# Nanobody changes against a DUF4258 domain-containing protein

The target was a DUF4258 domain-containing protein from an Acidobacteriota bacterium.

Target sequence: MNVLNRIKLKISRGEYNFSDHSIYDKLEIYGLTTEDILNAVSTCESIIKQTNDVRGTRYVILGSTINGMPIEVVCRFYNEKIYFITIYDYE

Starting nanobody, numbered sequentially: QVQLQESGGGLVQAGGSLRLSCTYSGQSFSFVPMGWFRQAPGKERETVATILGGTGATQYADAVKGRFTISRDNAKDTVYLEMNSLKPEDTAVYYCASLRLDGGRLVADNWGQGTQVTVSS

Predicted starting complex, target first:
Amino acid sequence: MNVLNRIKLKISRGEYNFSDHSIYDKLEIYGLTTEDILNAVSTCESIIKQTNDVRGTRYVILGSTINGMPIEVVCRFYNEKIYFITIYDYE
Amino acid sequence: QVQLQESGGGLVQAGGSLRLSCTYSGQSFSFVPMGWFRQAPGKERETVATILGGTGATQYADAVKGRFTISRDNAKDTVYLEMNSLKPEDTAVYYCASLRLDGGRLVADNWGQGTQVTVSS
């Protein structure tokens, strides 16, 4: 199973976390909710792997909010869950 | 309307280097995904490298990994392609493009005019 499908499977099983308050701060600034992040993952068809971080491999998902606007979502695997690290809104 | 202009092409010996530049005239460059593409005579245009606006995450075609580097300078509304260890097989017209998300994939939205790169043996 490819990495994107593994991430989508974890999301569908509720095996994810938004533990860092900084992502909630960004969601508030952008006028988004965690549902927009989940939508971006579910609708994404490609993923970019980043291995240049000392804390390990991260994945960049370019997907769409519920309202169809593009966002970049950064996540990683940790303790058998997906941890969402940050987002970038294109608006 | 978005306009793209490439520069920096030319003739170079195998093993040499070139840096291509592409200026973007439009709104909100820093959020626009960008790409370099190339088309050799008699071949289909192919993706060379892409770079995202937010994270700056990059992807490369297998044929150029380790030799080419895409980068962007948001202060100058410019995207670059640094090409090292050039081979005759790299001979092509190189195009800059802005990209957009369509159905979960990045697709070209606007194209530049192209710049010729010729690598002699």

All structures and binding effects here were predicted from computer models of the interface, not measured.

## CDR2 and the neighboring loops

The first mutant was T55F. In the starting template, T55 of CDR2 lay against target V60 and Y88 and hydrogen-bonded to target E72 through both backbone and side chain. The prediction suggested much poorer binding. No reliable pose emerged, plausibly because phenylalanine removed the hydroxyl that paired with E72 and added considerable bulk.

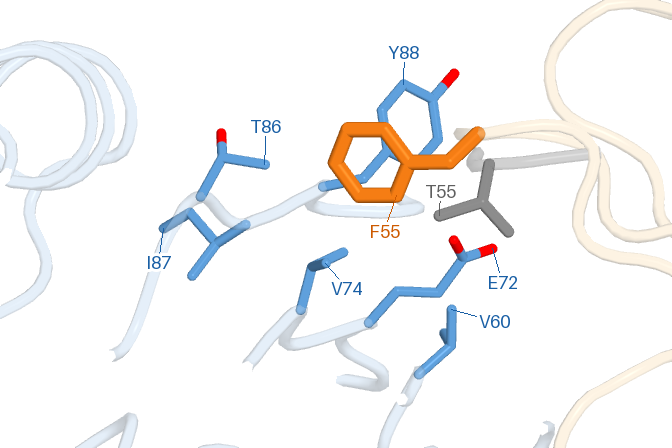
T55F near target V60, E72 and Y88, with the old side chain gray, the new one orange and target residues blue. Each close-up shows one of several predicted models, with close polar atoms joined by dashes; a bond that most other predictions lack is treated as absent in the text.

P33V changed a CDR1 proline that rested on target Y90. This mutant was predicted to bind more strongly and became the template. Valine kept the contact, and the backbone of binder G53 gained a hydrogen bond to Y90. Removing proline's constraint may have let the neighboring loops settle around that tyrosine.

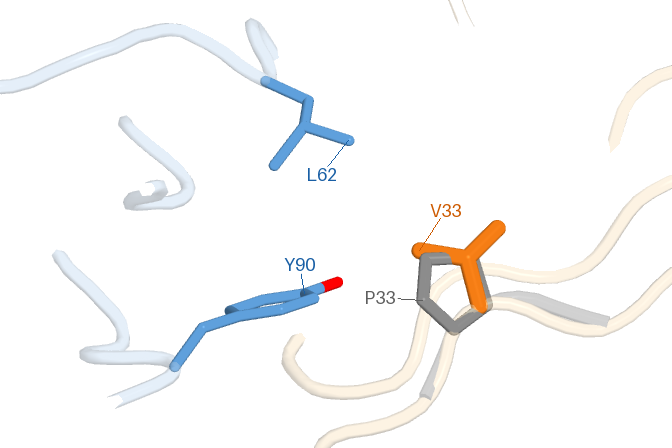
P33V with target L62 and Y90.

L52V shortened a CDR2 side chain that touched target I48 and E72. The computed consequence for complex formation was a large loss. The nanobody had no convincing placement, suggesting that valine could not reach far enough across the target's strands.

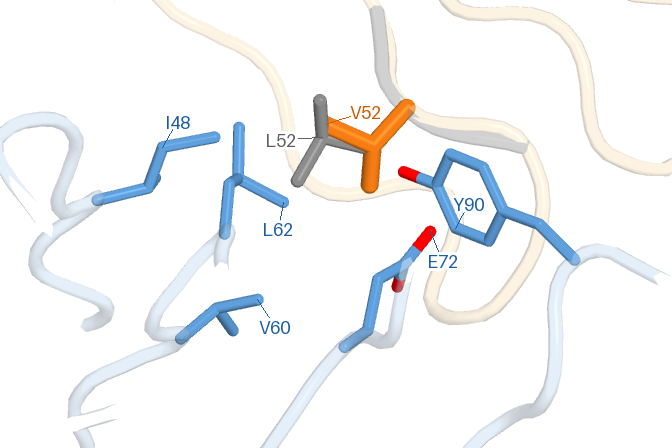
L52V with target I48, V60, L62 and E72.

V33P/T55S/L101F altered the residues facing target Y90 and the V60, E72 and Y88 patch, along with a CDR3 leucine lying on target L62, G63 and P70. The combination compromised predicted affinity and was dropped. The new residues kept most of those contacts and binder A57 reached target Q50, but binder G53 lost its bond to Y90 and binder R105 its salt bridge to target E45. Restoring proline probably contributed, although the changes were not separated here.

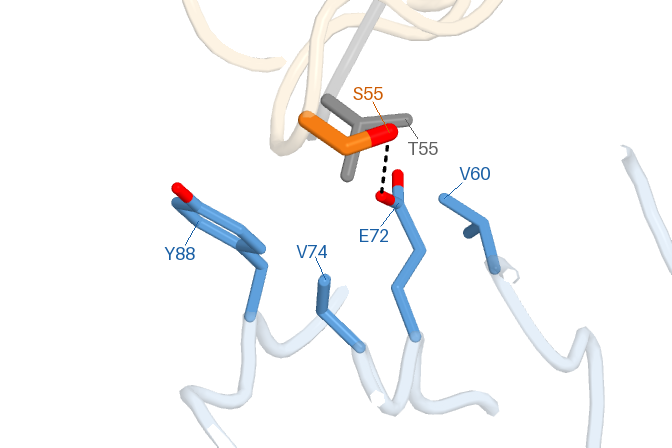
T55S, one of the three changes, with target V60, E72 and Y88.

G54R added a side chain where glycine had offered only a backbone hydrogen bond to target E72. It was a far stronger predicted binder than the template and replaced it. Arginine kept that bond, added a backbone bond to target Y90, and lay against target E72, Y88 and Y90. It also formed a salt bridge with target D89 and hydrogen-bonded to its backbone. A long, positive side chain seemed well suited to this aromatic, acidic patch.

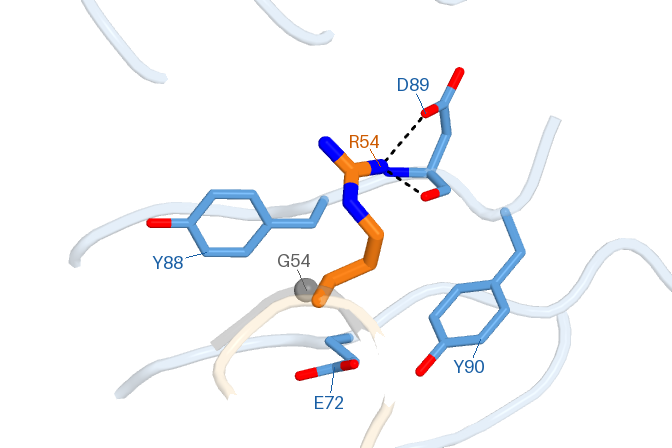
G54R with target E72, Y88, D89 and Y90.

## CDR3 and the end of CDR2

G104P replaced a CDR3 glycine whose backbone hydrogen-bonded to the backbone of target E45. Modelled against the target, it showed a large loss in affinity. There was no dependable pose. Proline lacks an amide hydrogen and restricts backbone angles, and either property could have broken the pairing.

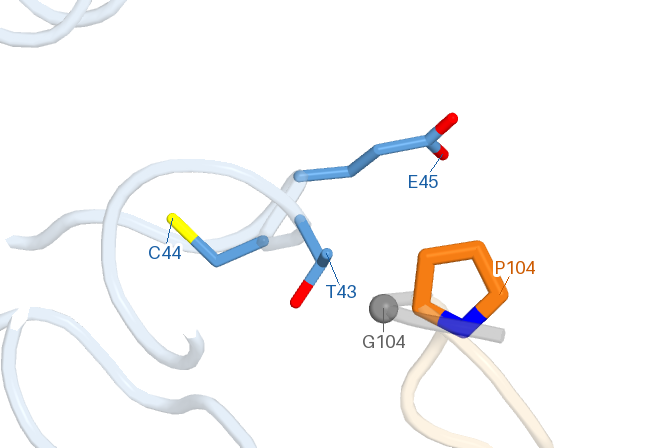
G104P with target T43, C44 and E45.

A57S/T58D/L101Y came next. Binder A57 had contacted target I48 and V60, T58 had grazed I48, and L101 had rested on target L62 and G63. The calculation pointed to much poorer binding. With no trustworthy pose, no single change could be blamed, though all three added polarity beside hydrophobic target residues.

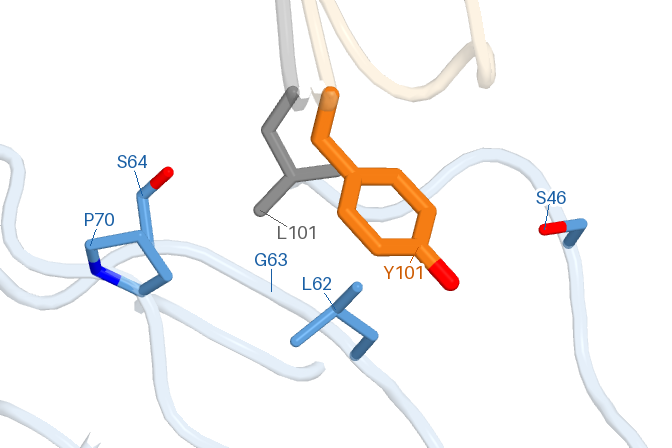
L101Y laid onto the template's pose, with target L62, G63 and P70.

A108P changed a CDR3 residue with no lasting target contact. The mutant was expected to bind about as strongly as the template and was not kept. Proline made no steady contact either, so the loop apparently tolerated it away from the interface.

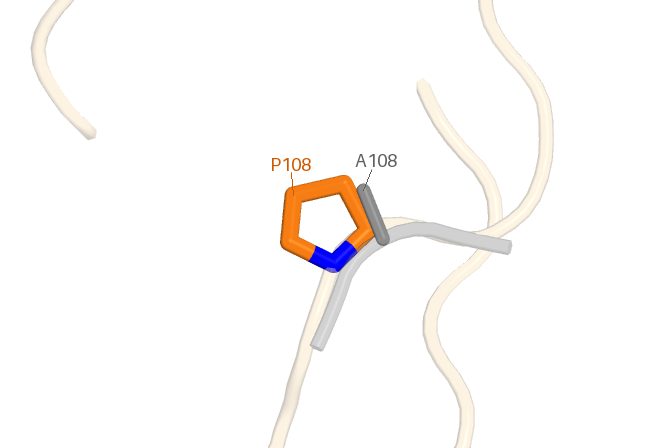
A108P, with no target residue close enough to draw.

## The loops over the target's hydrophobic strands

F31R/V32P/L52F spanned CDR1 and CDR2. Binder F31 had touched target Y90 and E91, V32 had no consistent partner, and L52 had met target I48, L62 and E72. Together the changes gave a predicted gain in binding, and all three entered the template.

F52 extended its coverage to target V60, while R31 only brushed Y90 and P32 had no steady contact. Binder F29 now met target P70 and Y90, and binder G53 gained a backbone bond to E72, although binder Q59 lost its bond to the backbone of target I47. Fuller packing by F52 would fit the L52V result, but a reshaped CDR1 could have mattered as much.

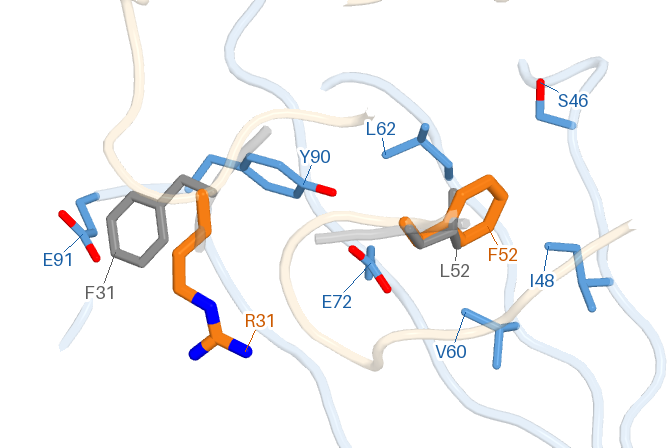
L52F and F31R with target I48, V60, L62, E72, Y90 and E91.

T55V swapped a hydroxyl for a methyl group on the threonine that touched target V60 and Y88 and bonded to target E72. The change severely compromised predicted affinity. No credible pose was found. Since valine is nearly the same shape as threonine, the missing hydrogen bond was the likeliest cause.

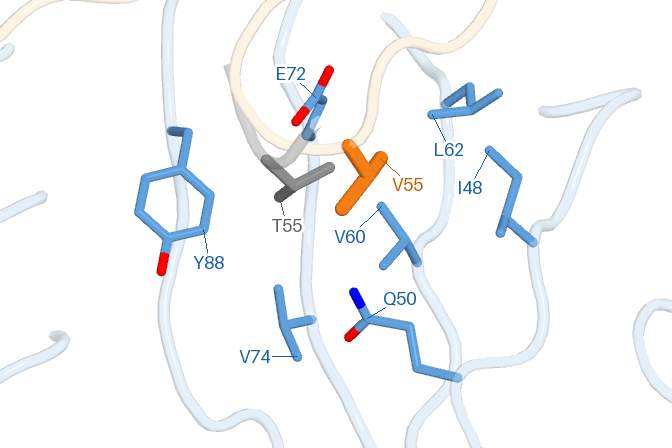
T55V with target V60, E72, V74 and Y88.

L101F, now on its own, enlarged the leucine lying on target L62, G63 and P70. This was a far weaker predicted binder than the template. Phenylalanine still met L62 and G63 but lost P70. A flat ring may have fitted less well than branched leucine, though that contact alone hardly explained so large a drop.

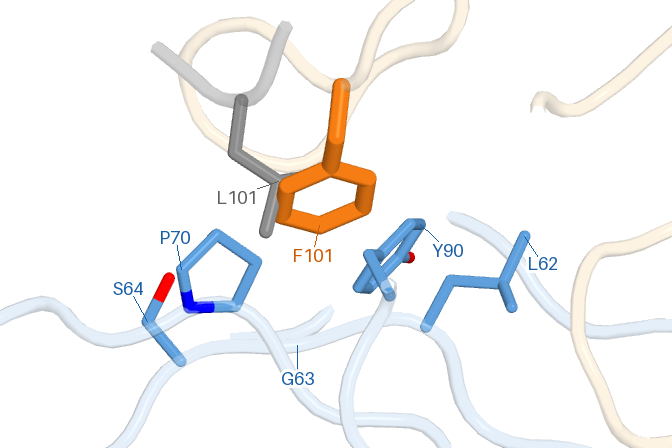
L101F with target L62, G63 and P70.

In S30N/F52G/G103V, the old S30 had no regular partner, F52 had covered target I48, V60, L62 and E72, and G103 had skimmed target T43 and E45. The modelled result was a large loss in affinity. The complex had no reliable arrangement. Removing the side chain at position 52 was the obvious suspect, given L52V, but the other changes could have contributed.

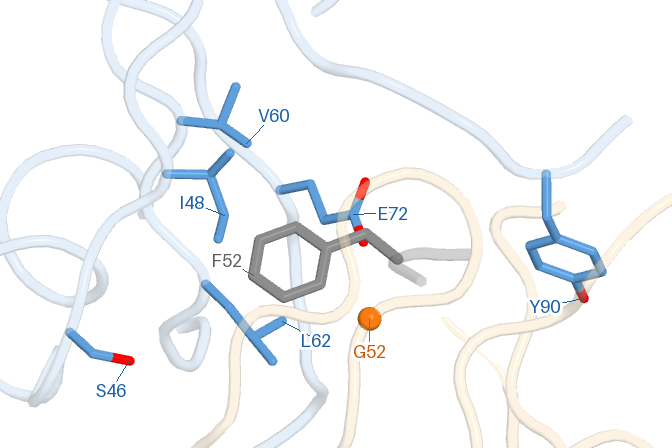
F52G with target I48, V60, L62 and E72.

## Around target E72, Y90 and P70

T55S, alone this time, trimmed a methyl group from the threonine contacting target V60, E72 and Y88. The prediction suggested essentially unchanged binding, and the template kept threonine. Serine lost its packing against V60 and E72 but retained Y88 and the hydrogen bonds to E72. Alongside T55F and T55V, this implied that the hydroxyl mattered more than the methyl.

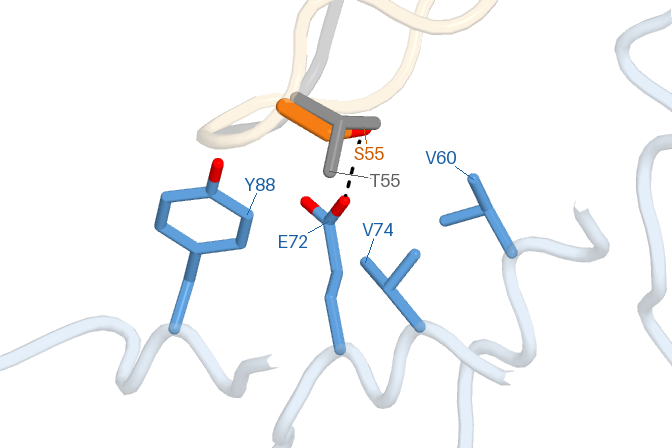
T55S with target V60, E72 and Y88.

G53N changed the CDR2 glycine whose backbone bonded to target E72 and Y90. The mutant was computed to bind more weakly than the template. Asparagine leaned on Y90, but those bonds disappeared. CDR1 contacts shifted too: P32 met target L62 and Y90 and bonded to the latter, while F29 lost target P70 and Y90, and V33 lost Y90. The added side chain probably disturbed a close backbone fit.

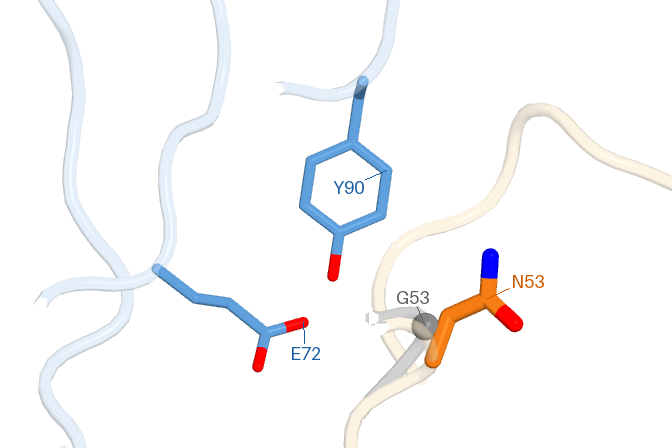
G53N with target E72 and Y90.

F29H replaced a CDR1 ring resting on target M69, P70 and Y90. It made little predicted difference to complex formation and was not carried forward. Histidine lost M69, kept the other contacts and hydrogen-bonded to the backbone of Y90, perhaps an even trade.

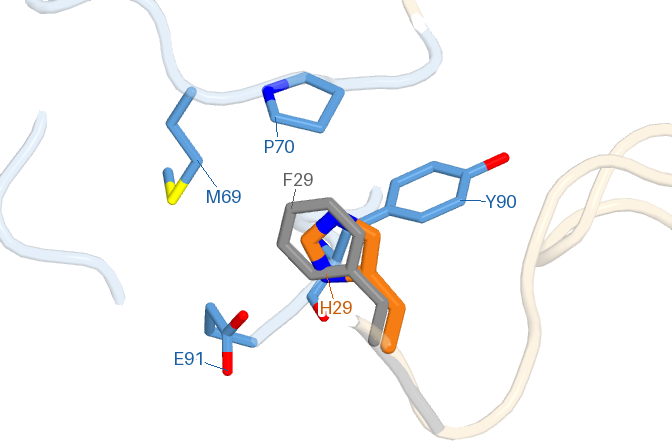
F29H with target M69, P70 and Y90.

L101K put a charge in place of the leucine on target L62, G63 and P70. The change sharply reduced expected affinity. The model gave no dependable pose, possibly because lysine's charge was costly to bury on a nonpolar patch that seemed to suit leucine's shape.

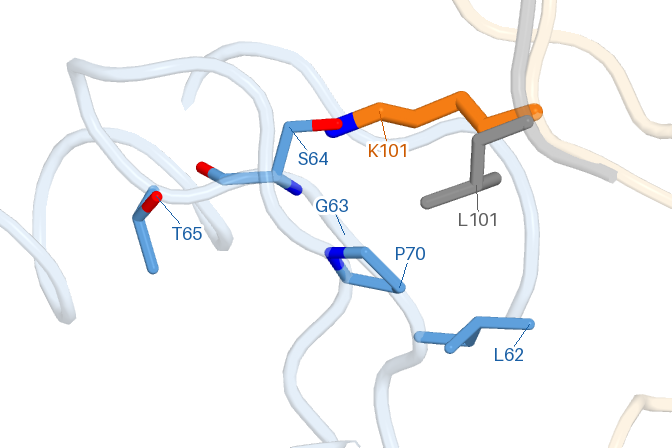
L101K laid onto the template's pose, with target L62, G63 and P70.

## The whole interface

The best design carried F31R/V32P/P33V/L52F/G54R. It had a confidently modelled interface and was predicted to bind far better than the starting nanobody.

Final sequence: QVQLQESGGGLVQAGGSLRLSCTYSGQSFSRPVMGWFRQAPGKERETVATIFGRTGATQYADAVKGRFTISRDNAKDTVYLEMNSLKPEDTAVYYCASLRLDGGRLVADNWGQGTQVTVSS

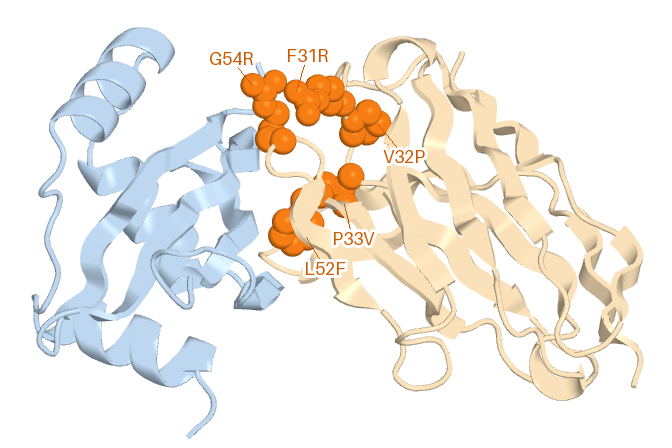
The final complex, with the target pale blue, the binder pale orange and side chains that differ from the start as orange spheres.

The predictions favored a CDR2 anchored on target E72, with glycine at binder position 53 for backbone bonding, arginine at 54 reaching target Y88, D89 and Y90, and a small hydroxyl side chain, threonine or serine, at 55. Beside that polar center, they favored a large hydrophobic residue at 52 over target I48, V60 and L62. In CDR1, valine did better than proline at 33, and either phenylalanine or histidine served at 29. CDR3 did best with leucine at 101 and glycine at 104, supported by R105 on target E45 and L106 on target S46 and L62, neither of which was varied.

The predictions argued against shrinking binder position 52, putting asparagine at 53, losing the hydroxyl at 55, placing an aromatic ring or lysine at 101, or introducing proline at 104.